# A minibinder on the helical face of a DUF3368 protein

The binder covered a patch of short helices and connecting loops on a DUF3368 domain-containing protein from Cyanophyceae. This surface mixed leucine, isoleucine and phenylalanine side chains with charged residues and exposed backbone. No one measured binding: every structure and outcome described here came from computational prediction.

Target sequence: MLIVFNSSPLIFLARLGFLNTFVDSANEFYLPTFVAEEISAKSDKASQSVQGLIDSGKITPKAIKLTFLANSLNARLGLGESEAIALGIELPCDYIILDDNAARKEAVRLGLQVKGTLAVIKKLQADGKITIDSLEQLYQQLVAINFRVKRSLFDSIFEDT

Starting binder, 63 residues: DLEEFLETFIGRIRPRMRRAGKAMLRAIREGIGDEVFEELEEIFKNDEEYDDFIRLLRYVKSL

Backbone model:
């Protein structure tokens, strides 16, 4: 599959320790050059882990060509999200990873398939690539890394019994 | 409308062309249709379905 990232899902997956497992696959992973530049300007451990995956070719920065579309999207969305959506239209991507509700809605309107950070974590669990021993501990980790999600949405994703 | 047209065509149109058509419609609404058309044409100029793609974009632009 071909998958496009925005910066915040990359950073959250790195902080949770799931990013290496996620990108260790036969899939292709891309991010906009702007998103790569944002990450390179940071010195925290999660950003350095992402930079390591970029440097090793596990995640490929790509410059957008749909610059007018991205600029129009930037009137309501962050620049990283706008460029990720533009890149998702340019590439034969299977899905784009976005967490912001406005960005997700706009991507869906443009015909993109969208997954959030939690959907990625659930997929890794369902595929047996990670084990989640305590949903409460995972939720507290999400709060601790400042990943904002309503508890009811979290429960609906992970407590499917 | 565009969604009805695309649904009629869905067996012949790849997902990238559906996305390009939707991007073009948005671009027209935002007053940047000519600029985005040129960008999309450049991206898809070597695609095997280029002729069908251009017909889609011209249809959307005519709305």

The binder met the target through its helices 2 and 3. Each mutant was built on the best design so far, the current lead, and compared with it. All mutations were in the binder.

## The target helix from T67 to R76

The first mutant, E35Q+E39Q, replaced two glutamates on binder helix 3. E35 lay against target F68, while E39 touched L66 and F68 and hydrogen-bonded to T67 and to the backbone of T67 and F68. Predicted affinity rose, and the mutant became the current lead. Q35 stayed on F68, and Q39 kept the hydrogen bonds while adding one to the backbone of target K65. An amide can donate as well as accept hydrogen bonds, which probably suited this stretch of backbone, although the two mutations were not tested separately.

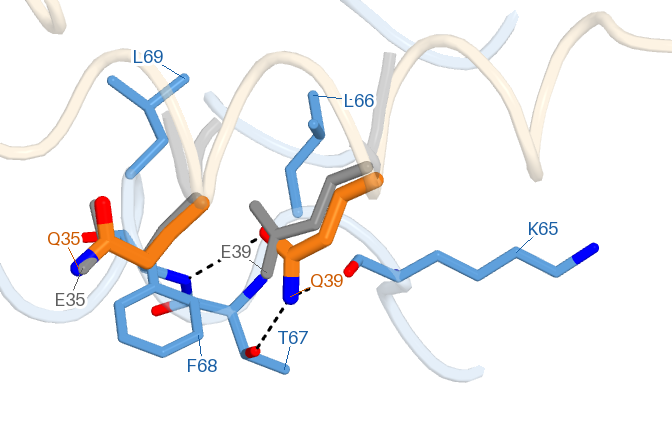
E35Q+E39Q beside target K65 to L69, with old side chains in gray, new ones in orange and target residues in blue. Here and below, any dashes link polar atoms that lie close in one sampled model; a bond that most other predictions lack is treated as absent in the text.

R26F, on helix 2, replaced an arginine that rested on target L73 and L110 and formed a salt bridge with E106. This mutant was superior by the score and took over as the current lead, retaining both glutamines. F26 gave up the salt bridge but nestled among target L69, S72, L73 and L110. Covering these leucines with an aromatic ring was apparently worth more than the ion pair.

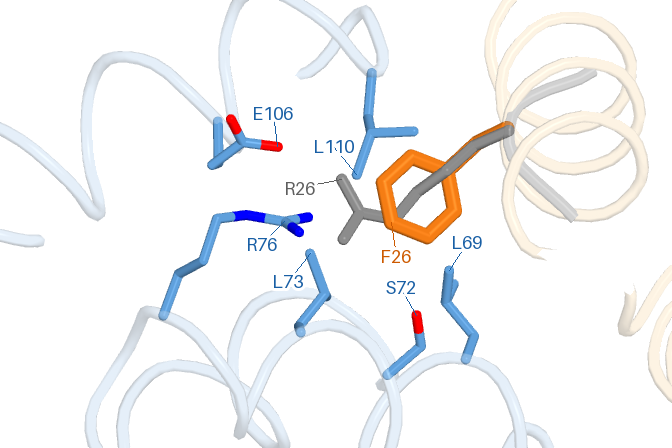
R26F among target L69, S72, L73, R76, E106 and L110.

A23I+E30H changed two more helix 2 residues: A23 touched target I89, and E30 in the current lead hydrogen-bonded to S72. The calculation disfavored the pair, and it was set aside. I23 reached target L69 and L110 as well as I89, but H30 only grazed S72 and R76, and binder I32 left F68. Crowding at position 23 or the lost hydrogen bond could have been responsible.

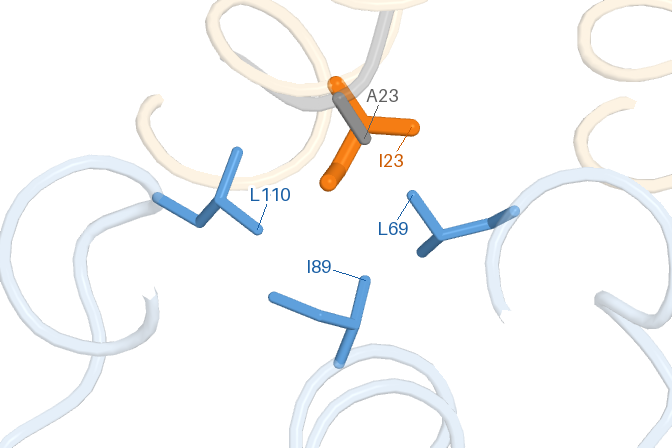
A23I with target L69, I89 and L110.

## Around target E90 and F68

R16Y+I43Y placed a tyrosine on each binding helix. R16 had hydrogen-bonded to the backbone of target E90 and leaned on P92, while I43 had fitted against K65, L66 and E90. Predicted affinity fell sharply. Y16 scarcely reached P92, and Y43 lost L66, though it made its own hydrogen bond to the E90 backbone. Binder A23 and I32 also lost their contacts, suggesting that the rings had disturbed the seating of both helices.

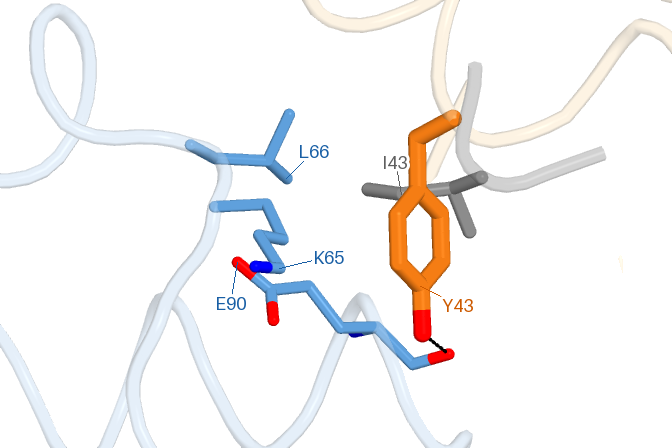
I43Y with target K65, L66 and E90.

I32V shortened a helix 3 residue that lay on target F68. The mutant was inferior by the score. V32 still touched F68, but binder E30 lost its hydrogen bond to S72 and binder K22 its contact with G111. The smaller side chain may have let the binder settle slightly differently.

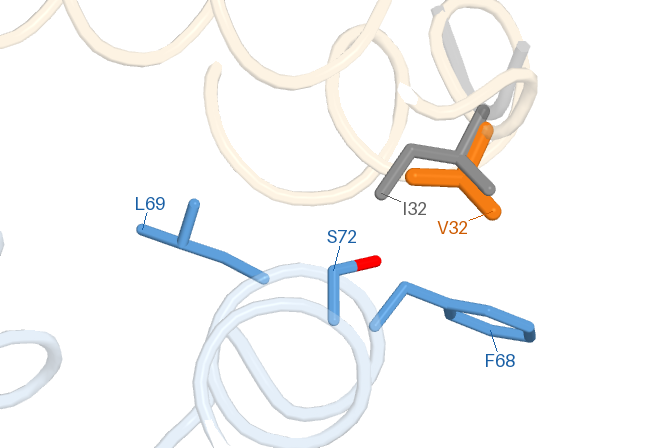
I32V near target F68, L69 and S72.

R19E+E30D reversed one charge and shortened an acidic side chain. R19 had hydrogen-bonded to the backbone of target C93 and G111 and rested on G111 and L112; E30 had bonded to S72. The calculation strongly disfavored this mutant. D30 kept its bond, whereas E19 touched I89, G111 and L112 without hydrogen-bonding, and binder R16 let go of E90 and P92. A carboxylate cannot donate to backbone carbonyls as arginine does, making R19E the likelier cause, though it was not tested alone.

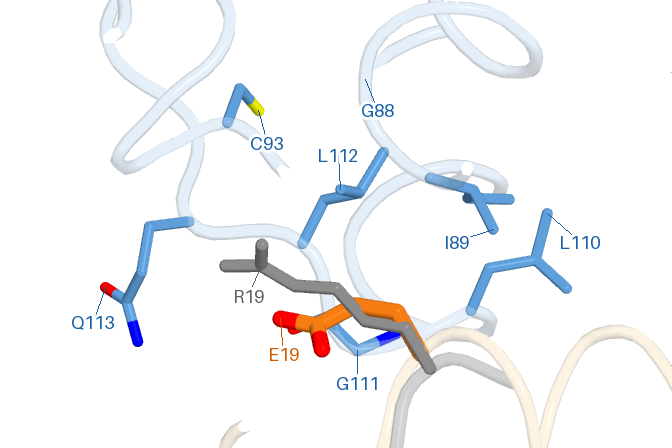
R19E with target G88, I89, C93 and L110 to Q113.

In R16N+I32L, the residues replaced were the arginine on target E90 and P92 and the isoleucine on F68. Predicted affinity fell. N16 retained P92 but lost the backbone hydrogen bond, and L32 only brushed F68 and S72. Either the shorter reach or the altered branching might explain the decline.

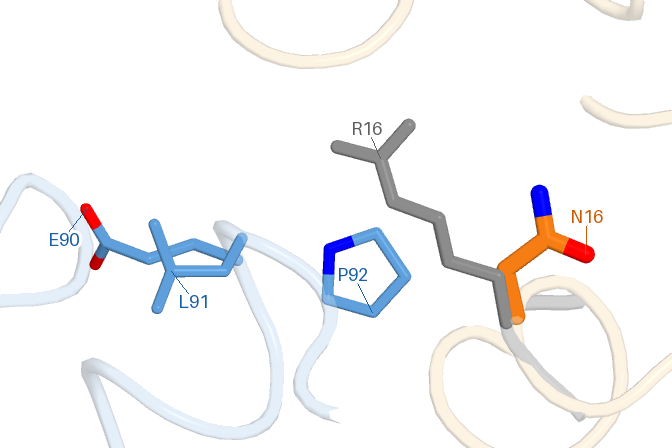
R16N with target E90, L91 and P92.

I43Y was then made by itself, removing the isoleucine that sat against target K65, L66 and E90. It was far inferior by the score. Y43 again lost L66, and the binder's unchanged R16 lost its hydrogen bond to E90, while I32 came off F68. This mutation therefore sufficed for a large predicted loss, probably because the ring was too bulky for the site.

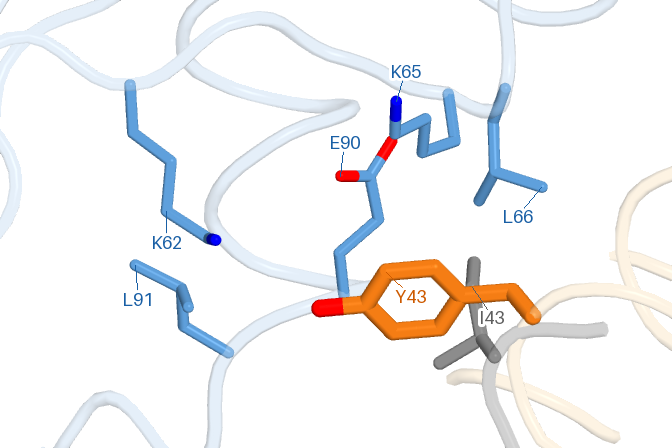
I43Y amid target K62, K65, L66, E90 and L91.

## Helix 3 along target K65 to F68

Q39Y replaced the glutamine that touched target L66 and hydrogen-bonded to T67 and to the backbone of K65, T67 and F68. Predicted affinity fell steeply. Y39 lay against K65 and F68 but made none of those bonds. Both glutamate and glutamine had bonded to this backbone, so the site seemed to need a compact polar group on a flexible arm.

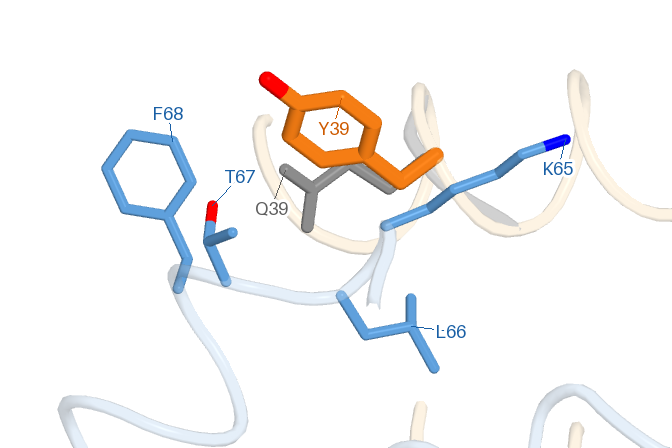
Q39Y with target K65, L66, T67 and F68.

Q35R changed the other glutamine, whose partner was target F68. The calculation disfavored it. R35 still rested on F68, so the contacts offered no explanation.

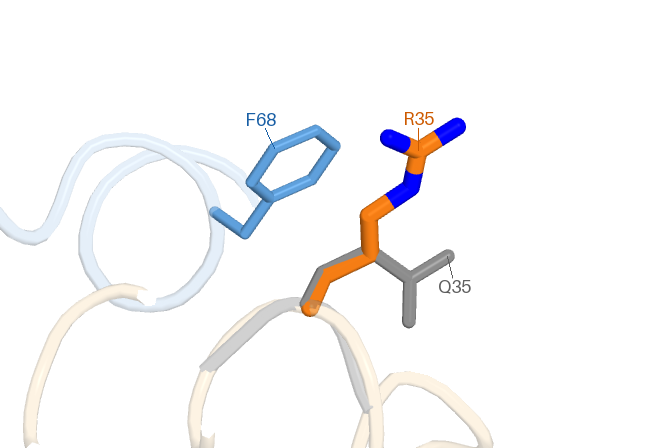
Q35R beside target F68.

## Helix 2 and its surroundings

R16K+E30D conserved both charges, at residues that hydrogen-bonded to the target's E90 backbone and S72, respectively. The mutant proved inferior by the score. D30 held on to S72, while K16 touched P92 without bonding to E90. Positive charge alone seemed not to replace arginine's guanidinium group, although D30 may have contributed.

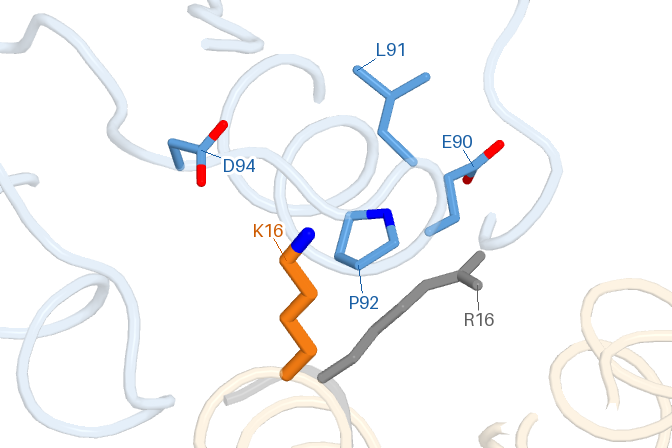
R16K with target E90, L91, P92 and D94.

P15R altered a helix 2 proline that had no persistent contact with the target. Predicted affinity fell. R15 formed a salt bridge with target D94, so the contacts did not account for the loss. An exposed ion pair often adds little, and the proline may have helped shape the helix.

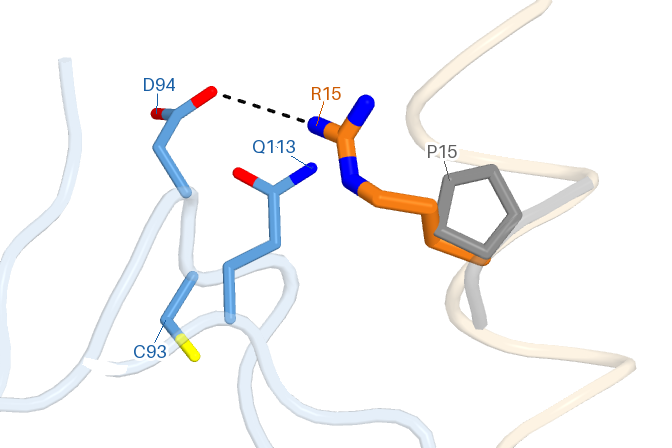
P15R near target C93, D94 and Q113.

F26D+E30D replaced the ring lying among target L69, S72, L73 and L110 and shortened the glutamate bonded to S72. This combination was heavily disfavored by the calculation. D30 kept the hydrogen bond, but D26 exchanged all of the ring's packing for a salt bridge with target R109. As with the original arginine, a charged residue appeared to serve this leucine patch poorly, though F26D was not isolated.

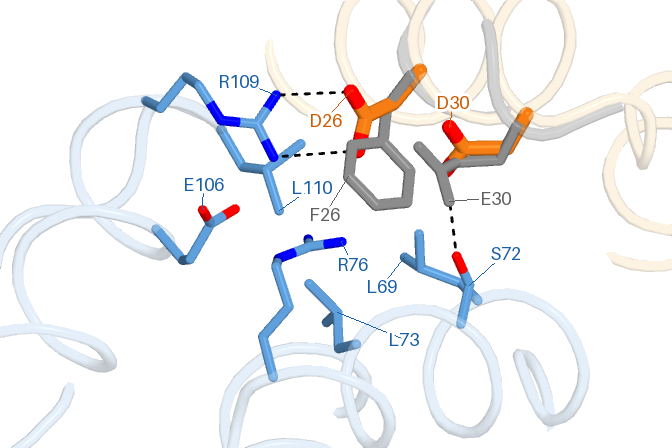
F26D+E30D with target L69, S72, L73, R76, E106, R109 and L110.

E30D+I32W changed the binder's partner for target S72 and enlarged its isoleucine on F68. The result was inferior by the score. D30 kept S72 and added a salt bridge with R76, and W32 stayed on F68, but binder F26 slipped off S72. Tryptophan may have nudged its neighbors out of place, but the blame could not be assigned to either mutation.

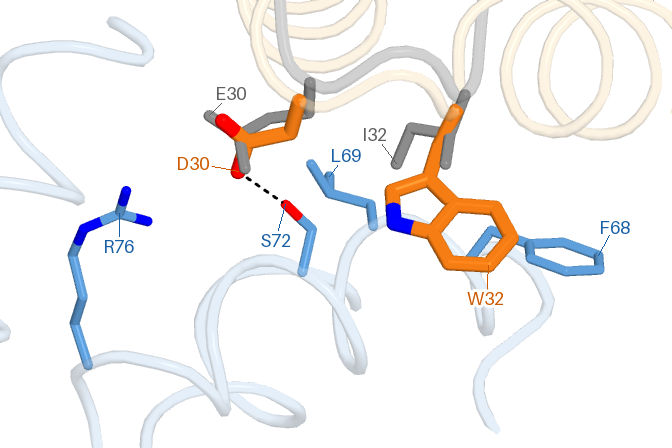
E30D+I32W with target F68, L69, S72 and R76.

R16E reversed the charge of the residue that bonded to the target's E90 backbone and touched P92. Predicted affinity fell. E16 kept only P92, and binder R19 traded its hydrogen bond to the G111 backbone for one to L91. Losing a donor beside an acidic part of the target plausibly explained the decline.

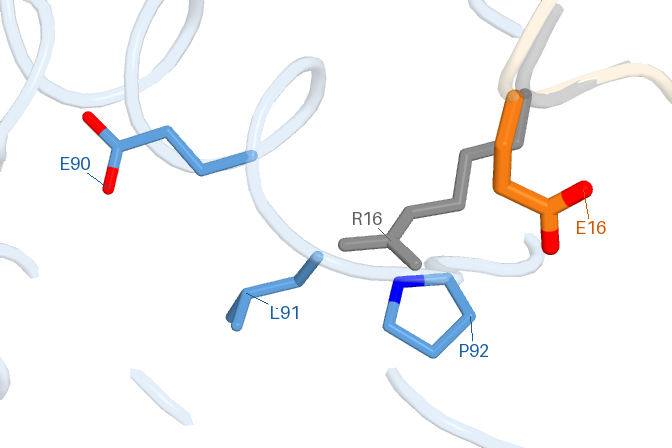
R16E with target E90, L91 and P92.

R16S+E30N shortened both the arginine on target E90 and P92 and the glutamate on S72. The calculation disfavored the mutant. S16 made only glancing contact with I89, as did N30 with S72, and binder R19 lost its bond to G111. Like every other replacement at position 16, serine failed to bond to the E90 backbone, which probably contributed.

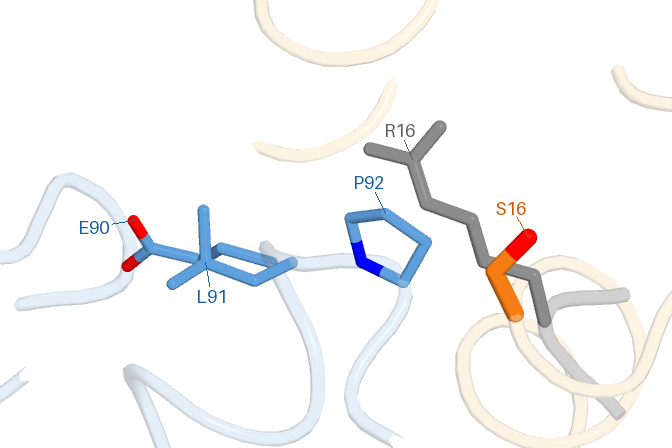
R16S with target E90, L91 and P92.

## The interface as a whole

The best design was R26F+E35Q+E39Q. It was far superior to the starting binder by the score, and its interface was predicted with confidence.

Final sequence: DLEEFLETFIGRIRPRMRRAGKAMLFAIREGIGDQVFEQLEEIFKNDEEYDDFIRLLRYVKSL

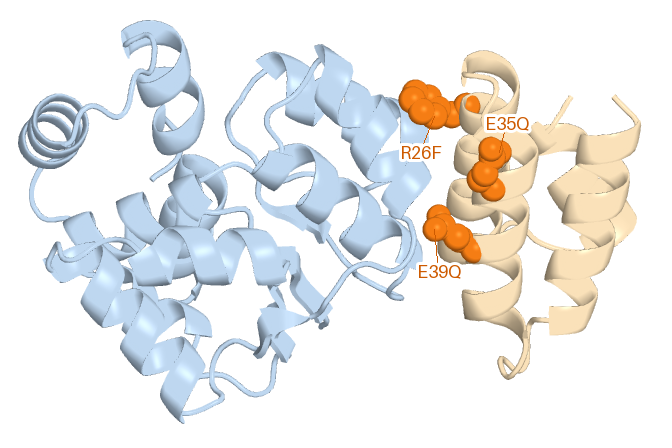
The final complex, with the target in pale blue, the binder in pale orange and the side chains that differ from the start as orange spheres.

The predictions favored a binder that covered the target's hydrophobic side chains and hydrogen-bonded to its exposed backbone. On helix 2, that meant an aromatic ring at position 26 for target L69, L73 and L110, and arginines at 16 and 19 for the backbone of E90, C93 and G111. Alanine at 23 and glutamate at 30 were retained, although their alternatives were tested only in combinations. On helix 3, the preferred residues were glutamine at 39 for the K65 to F68 backbone, glutamine at 35 and isoleucine at 32 against F68, and isoleucine at 43 beside L40 on target L66.

The changes to avoid, according to the predictions, were tyrosine at 39 or 43, charge at 26, and loss of either arginine. New salt bridges to target D94, R76 or R109 never accompanied a predicted gain, so close packing and backbone hydrogen bonds appeared to matter more on this surface than added charge pairs.